The target was the group II intron-interrupted relaxase LtrB C-terminal domain-containing protein from Streptococcus.

Target sequence: MIRQLTNDSRVIPYRRPTVKSLQEKITEINLFIELTEADKKYQDIKDELVKEIAEIDIKLNQINEKIANLNKMAEVLINLKSEDVSSRKLARYDFLKLNLPESITVEQVSEEIRAFQEELNHYLYEYENLIKNLEMFVKVLNDKDFDKKFSIEILLE

Starting minibinder sequence: MSKRLLRLMIRFLRRPIRAVRRYIRRMKREGDDPETRAEVADAEEFLRELEQLARYFEEQLAQ

Here is the predicted structure of the unmutated complex.
Amino acid sequence: MIRQLTNDSRVIPYRRPTVKSLQEKITEINLFIELTEADKKYQDIKDELVKEIAEIDIKLNQINEKIANLNKMAEVLINLKSEDVSSRKLARYDFLKLNLPESITVEQVSEEIRAFQEELNHYLYEYENLIKNLEMFVKVLNDKDFDKKFSIEILLE
Amino acid sequence: MSKRLLRLMIRFLRRPIRAVRRYIRRMKREGDDPETRAEVADAEEFLRELEQLARYFEEQLAQ
């Protein structure tokens, strides 16, 4: 009973990916660099990774801002029908301040939130795939003490 | 993963792959004793892993 009431917030609450998640990904890029000798191609890989992560972070922040604004709109629309007089008055003020159309409904706002949540999940999935591909790359190159075992063959290149 | 990044990773893998192939050829020329065969088998497994990873990135690039 009580668990179901607290879980109803799933419609409303998602804000943004955390700063911790981004910092962990930057740390993994730096670990990747430590596994090989300095090489212009390796530096290009690092530079492109940092660029791609920054582009994904920008998208995630933009989508989170859109969802936060839509959640504010939904709260206003719900409070227009509140039993509390003070809540209805504040909601009417906010409705006018946000210049919301008179015909707007909670259902319309909820559908937009869902669409942006799906887009957010897409970029989070891409972020996870990027990390998995890096982990595969790092694991393979770090295995078998590559630099020590194959050093003669590497020098002949 | 962007196509530019995929291309960079594929190119980076070419040097390790060639180096491991050379190692395997050299070890096979040097002998057929049990220790040499074990070293070759380990290197052949590592080569398969490198080649599989390169193919994986190439498949993503083709999408």

All structures and binding effects described here were computed, not measured.

Once Arg22→Met was introduced in the first trial, the starting design was predicted to bind neither more tightly nor more weakly. Arg22, on the binder's first helix, had rested against target Glu153 and formed a salt bridge with target Glu157. Methionine kept the Glu153 contact but had no charge to pair, so that bridge seemed dispensable. The starting design remained the template.

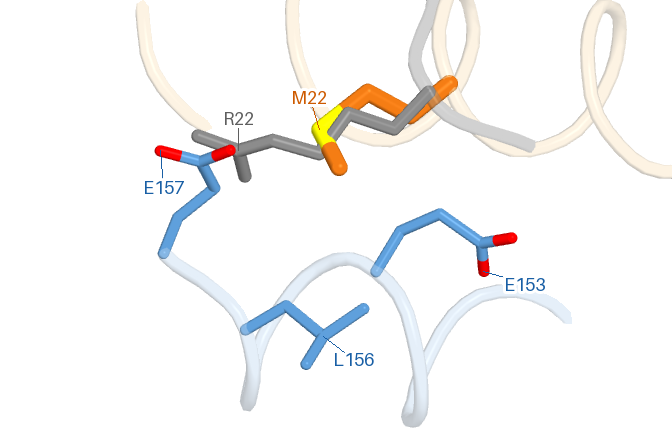
Arg22→Met, with the old side chain in gray, the new one in orange and target residues Glu153, Leu156 and Glu157 in blue. Each close-up shows one of several predicted models, with close polar atoms joined by dashes; the text follows the consensus of the predictions, so the two can differ.

Arg15→Lys, on the same helix, left predicted binding unchanged. The arginine had leaned against target Glu157, whereas the shorter lysine found no lasting partner. That contact with the very end of the target chain probably contributed little, and the mutation was not kept.

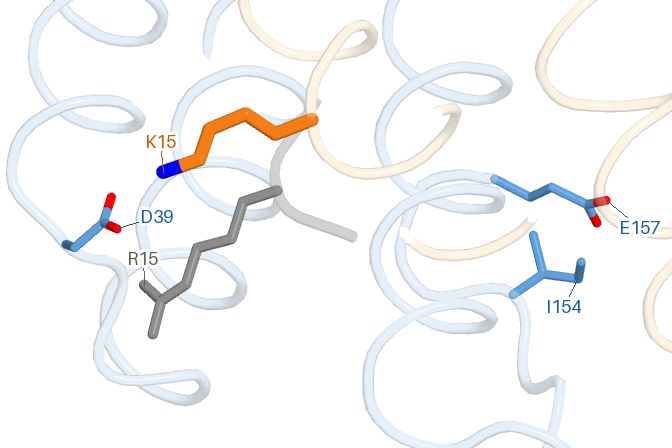
Arg15→Lys with target Asp39, Ile154 and Glu157.

Following Ala19→Lys, the modelled complex showed much the same binding. The alanine had sat against target Glu153 and Ile154; lysine kept Ile154 and reached target Leu155, hydrogen bonding to its backbone. Binder Tyr23 also picked up Ile154, but binder Pro16, Arg18 and Arg22 lost contacts with target Phe146, Glu157 and Glu153, respectively. Gains and losses may have cancelled, and the template stood.

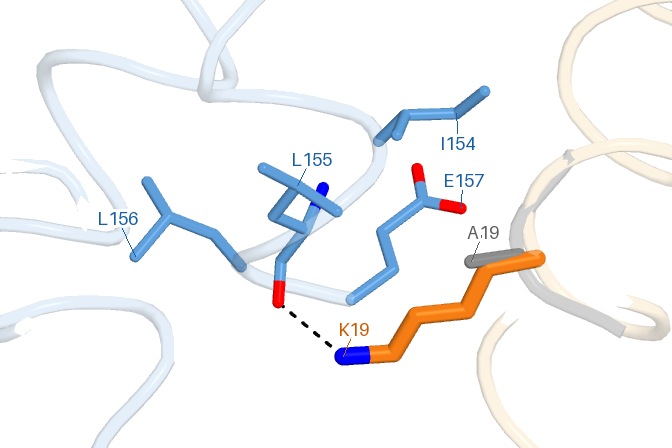
Ala19→Lys, with the old binder superposed on the new pose, beside target Ile154, Leu155, Leu156 and Glu157.

According to the structural model, Leu5→His/Val20→Ile decreased binding. In the template, Leu5 lay against target Ile45, Glu48 and Leu49, and Val20 against target Phe150. The variant could not be placed reliably, so there were no new contacts to read. A polar histidine in a largely greasy site was the likelier culprit, but the two mutations were never separated, and both were dropped.

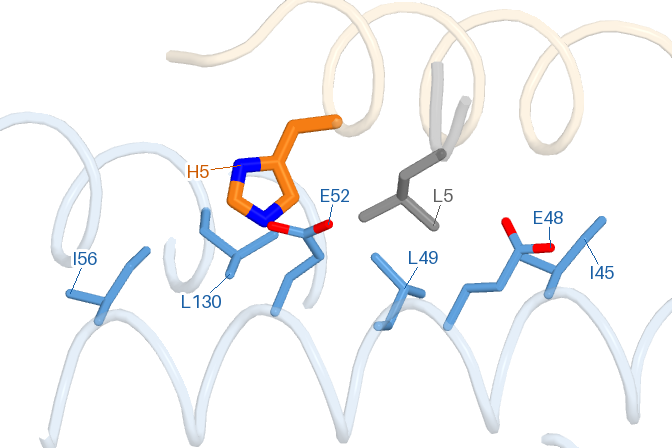
Leu5→His with target Ile45, Glu48, Leu49, Glu52, Ile56 and Leu130.

With Pro16→Ala in place, the binder became a tighter one in the prediction. Proline had contacted target Phe146, which alanine only grazed. Binder Arg22 gained a salt bridge to target Glu153, while binder Glu39 lost one to target Lys149. This exchange hardly explained the gain. More plausibly, the first helix benefited from replacing proline, which cannot donate a backbone hydrogen bond, with a good helix former. This variant became the template.

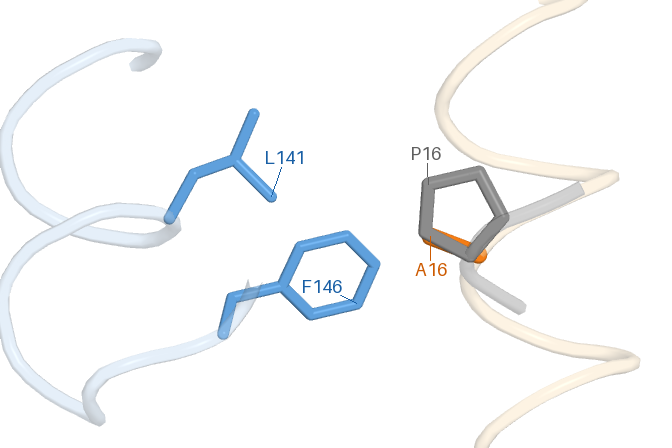
Pro16→Ala with target Leu141 and Phe146.

Met9→Ile/Phe46→Leu made no appreciable difference to computed binding. Isoleucine met target Ile45 and Phe137 as methionine had. On the second helix, Phe46 had touched target Val140, Lys144 and Phe146, and leucine settled against Phe146 and Phe150. Binder Met1 gained target Leu134 and binder Glu45 paired with target Lys144, while binder Arg22 lost some contact with target Glu153. Both sites stayed hydrophobic, which may be why the pair was tolerated; neither mutation was retained.

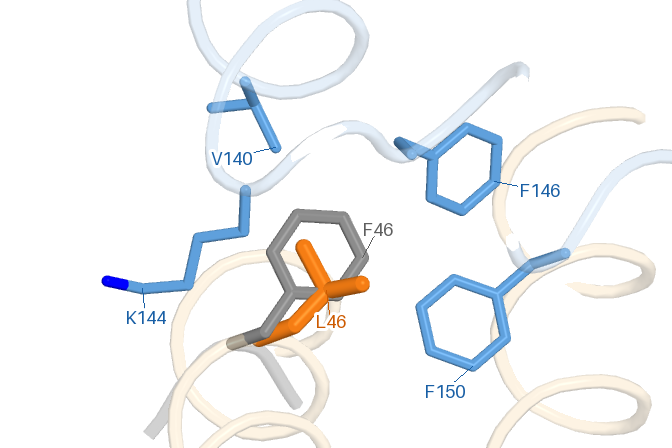
Phe46→Leu with target Val140, Lys144, Phe146 and Phe150.

After Tyr23→Glu, the complex showed unchanged predicted binding. In this template the tyrosine touched only target Lys149, and glutamate made no persistent contact. Binder Arg22 and Arg26 also lost their salt bridges to target Glu153. The contacts did not explain why these losses cost so little, though the ring had been only lightly engaged. The template kept its tyrosine.

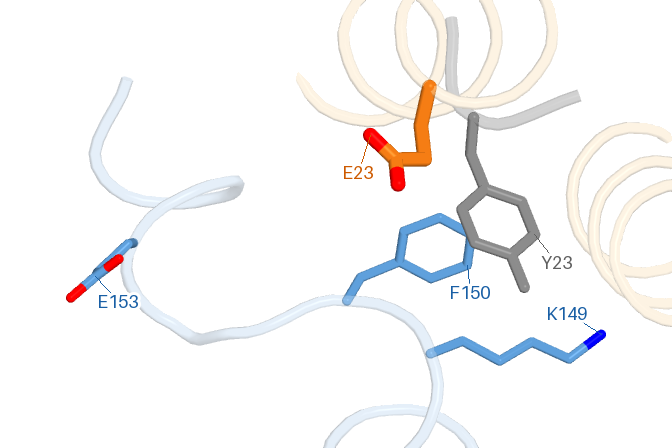
Tyr23→Glu with target Lys149, Phe150 and Glu153.

In the model, Phe12→Lys/Val20→Arg decreased binding. Binder Phe12 had nestled among target Tyr42, Ile45, Phe137, Leu141 and Phe146. Lysine added a salt bridge to target Asp44 and a hydrogen bond to the backbone of target Lys41, but let go of Leu141 and Phe146. Neither valine nor arginine at binder position 20 held a steady contact, and binder Arg15, Ala19 and Arg22 lost interactions with target Glu157 or Glu153. Polar bonds were probably poor compensation for a ring in a hydrophobic pocket, although Arg20 may have shared the blame. Both mutations were discarded.

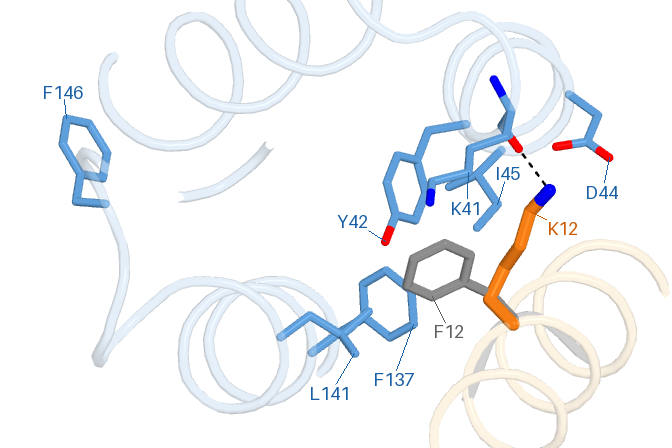
Phe12→Lys with target Lys41, Tyr42, Asp44, Ile45, Phe137, Leu141 and Phe146.

Once Leu53→Ser was introduced, the binder was predicted to be far weaker. From the second helix, the leucine had covered target Met136, Phe137 and Val140; with serine, the model found no convincing arrangement of the complex. A small polar side chain would leave that nonpolar patch unfilled and might also loosen the binder's own fold. Leu53 stayed.

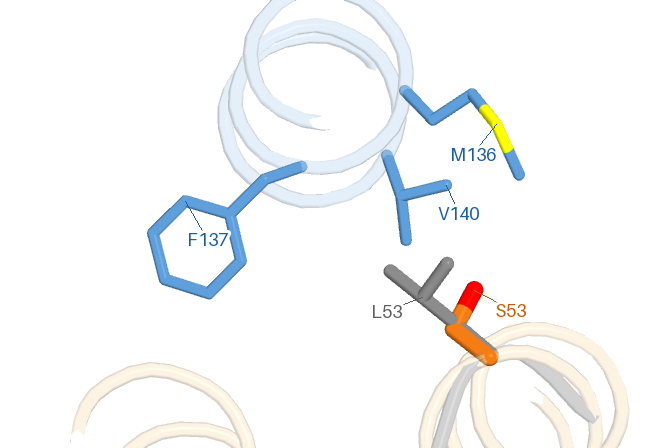
Leu53→Ser, with the variant superposed on the earlier design's pose, beside target Met136, Phe137 and Val140.

Leu50→Met, a turn earlier on that helix, left computed binding where it was. Both side chains lay against target Val140, suggesting that either hydrophobic residue could do the job. The template did not change.

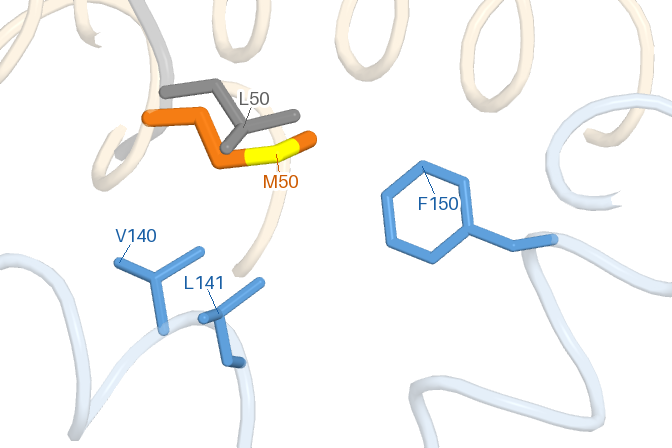
Leu50→Met with target Val140, Leu141 and Phe150.

Following Phe46→Tyr, the modelled complex showed improved binding. Tyrosine preserved the ring's contacts with target Val140, Lys144 and Phe146, added target Asp143 and Phe150, and hydrogen bonded to the backbone of Val140. Binder Glu39 recovered its salt bridge to target Lys149, while binder Arg15 and Arg22 lost theirs to target Glu157 and Glu153. The likely advantage was a hydroxyl that could reach the backbone near the end of a target helix without sacrificing hydrophobic contact. Tyr46 joined Ala16 in the template.

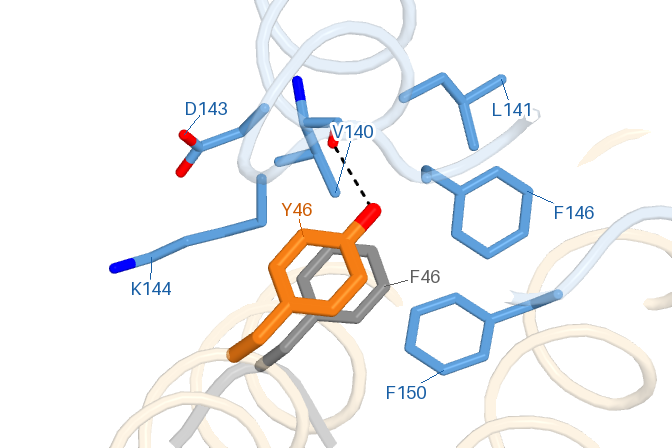
Phe46→Tyr with target Val140, Leu141, Asp143, Lys144, Phe146 and Phe150.

According to the structural model, Ser2→Gly/Glu51→Gln increased binding. At the binder's N-terminus, glycine kept the backbone hydrogen bond to target Glu52 and gave up the one from the serine side chain. Binder residue 51 had no regular target partner before or after. Binder Tyr46 lost touch with target Asp143, and binder Glu49 no longer sat close to that like charge. Reduced repulsion might have helped, but the contacts offered no clear explanation, and neither mutation could be credited alone. Both entered the template.

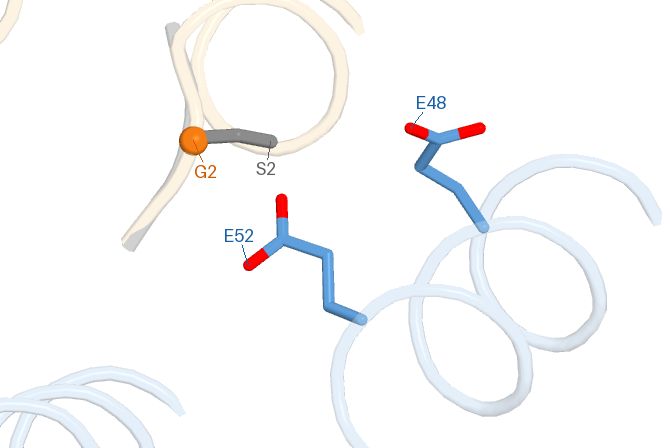
Ser2→Gly with target Glu48 and Glu52.

With Leu8→Ala/Tyr23→Phe introduced, the binder was computed to be neither tighter nor weaker. Alanine retained Leu8's contacts with target Asp44 and Ile45 but not Glu48. Tyr23 by now lay across target Lys149, Phe150 and Glu153, and phenylalanine held on to Phe150 and Glu153. Binder Arg15 slipped off target Glu157. Neither the leucine's bulk nor the tyrosine's hydroxyl appeared essential, but the pair was not carried forward.

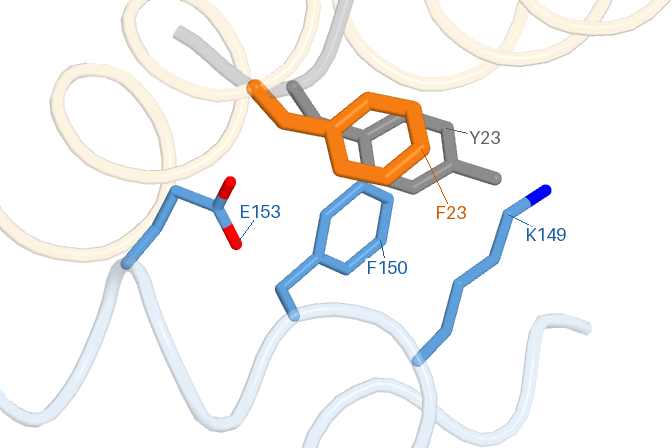
Tyr23→Phe with target Lys149, Phe150 and Glu153.

Tyr56→Glu left predicted binding essentially unchanged. The tyrosine, late in the second helix, had rested on target Met136, and glutamate engaged nothing consistently, so this contact was probably peripheral. Binder Glu49 also returned to the vicinity of target Asp143 without evident cost, casting doubt on the importance of that repulsion. The template was kept.

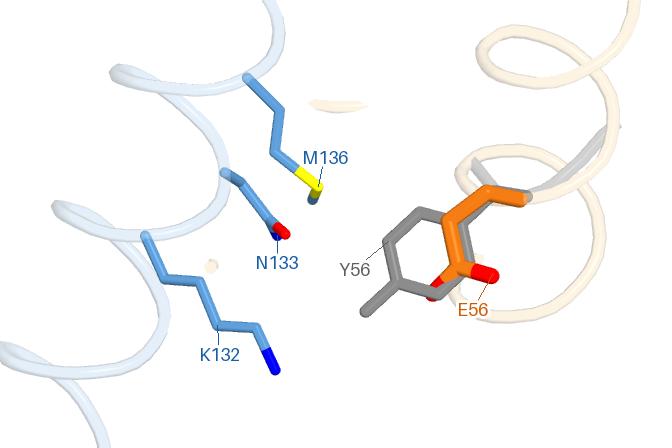
Tyr56→Glu with target Lys132, Asn133 and Met136.

Following Ala19→Ile, the complex showed impaired binding in the prediction. Isoleucine added target Phe150 and Glu157 to the alanine's contacts with Glu153 and Ile154. However, binder Met9 lost target Leu134, and binder Asp42 lost its salt bridges to target Lys144 and Lys149. Since the flexible lysine had been tolerated here in the starting design, size alone was an unlikely cause; branching close to the backbone may have nudged the binder out of position. Ala19 was retained.

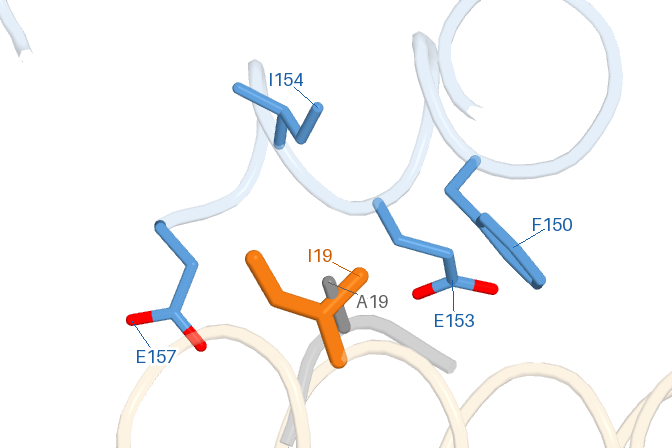
Ala19→Ile with target Phe150, Glu153, Ile154 and Glu157.

Tyr23→Glu, tried again on the current template, decreased modelled binding. Of the tyrosine's partners, target Lys149, Phe150 and Glu153, glutamate kept only Phe150. Binder Met9, Phe12 and Arg15 also lost target Leu134, Phe146 and Glu157, respectively. The same mutation had been neutral when the ring touched only Lys149, so its cost apparently depended on how fully the ring was engaged. It was not adopted.

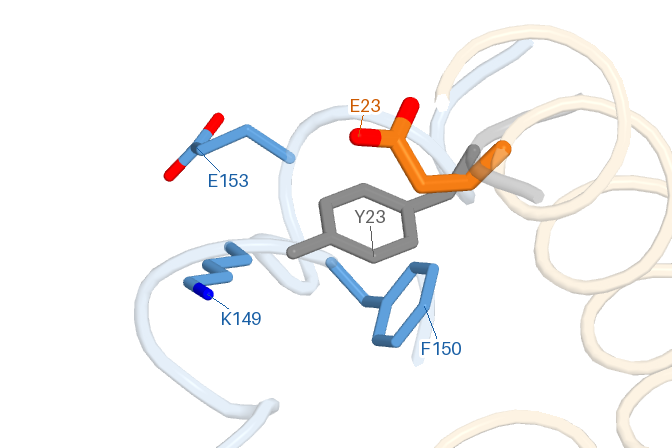
Tyr23→Glu in the later template, with target Lys149, Phe150 and Glu153.

The best design overall carried Ser2→Gly/Pro16→Ala/Phe46→Tyr/Glu51→Gln. It was predicted to bind far better than the starting design, with a confidently modelled interface.

Final sequence: MGKRLLRLMIRFLRRAIRAVRRYIRRMKREGDDPETRAEVADAEEYLRELQQLARYFEEQLAQ

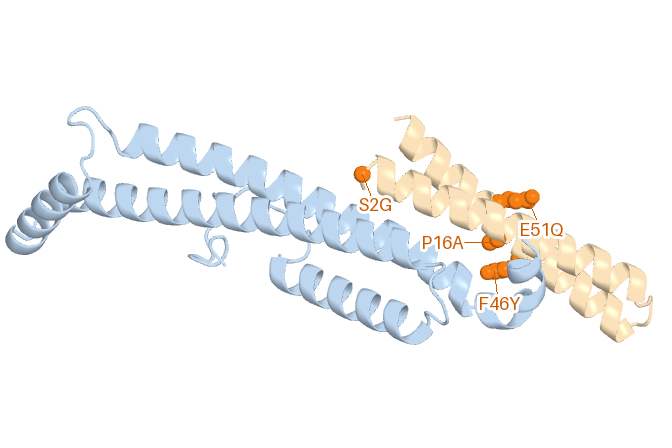
The whole final complex, with the target in pale blue, the binder in pale orange and side chains that differ from the start as orange spheres.

Taken together, the predictions favored a binder that covered the target's hydrophobic surface around Ile45, Phe137, Val140, Phe146 and Phe150 with two helices. The clearest need was a sizeable nonpolar side chain at binder position 53. Leucine at 5 and phenylalanine at 12 also looked important, though each was changed only alongside position 20. Binder position 46 did best with tyrosine, whose hydroxyl reached the backbone of target Val140. Position 16 preferred alanine to proline, and position 23 suited an aromatic ring once it lay against target Phe150 and Glu153. Positions 9 and 50 accepted the hydrophobic alternatives tried, while Gly2 and Gln51 were favored only as a pair.

The edges were more forgiving, as binder Arg15, Arg22 and Tyr56 could each be replaced without a predicted penalty. The models argued against polar or charged residues in the hydrophobic center, against branched isoleucine at binder position 19, and against assuming that extra contacts or salt bridges would mean tighter binding.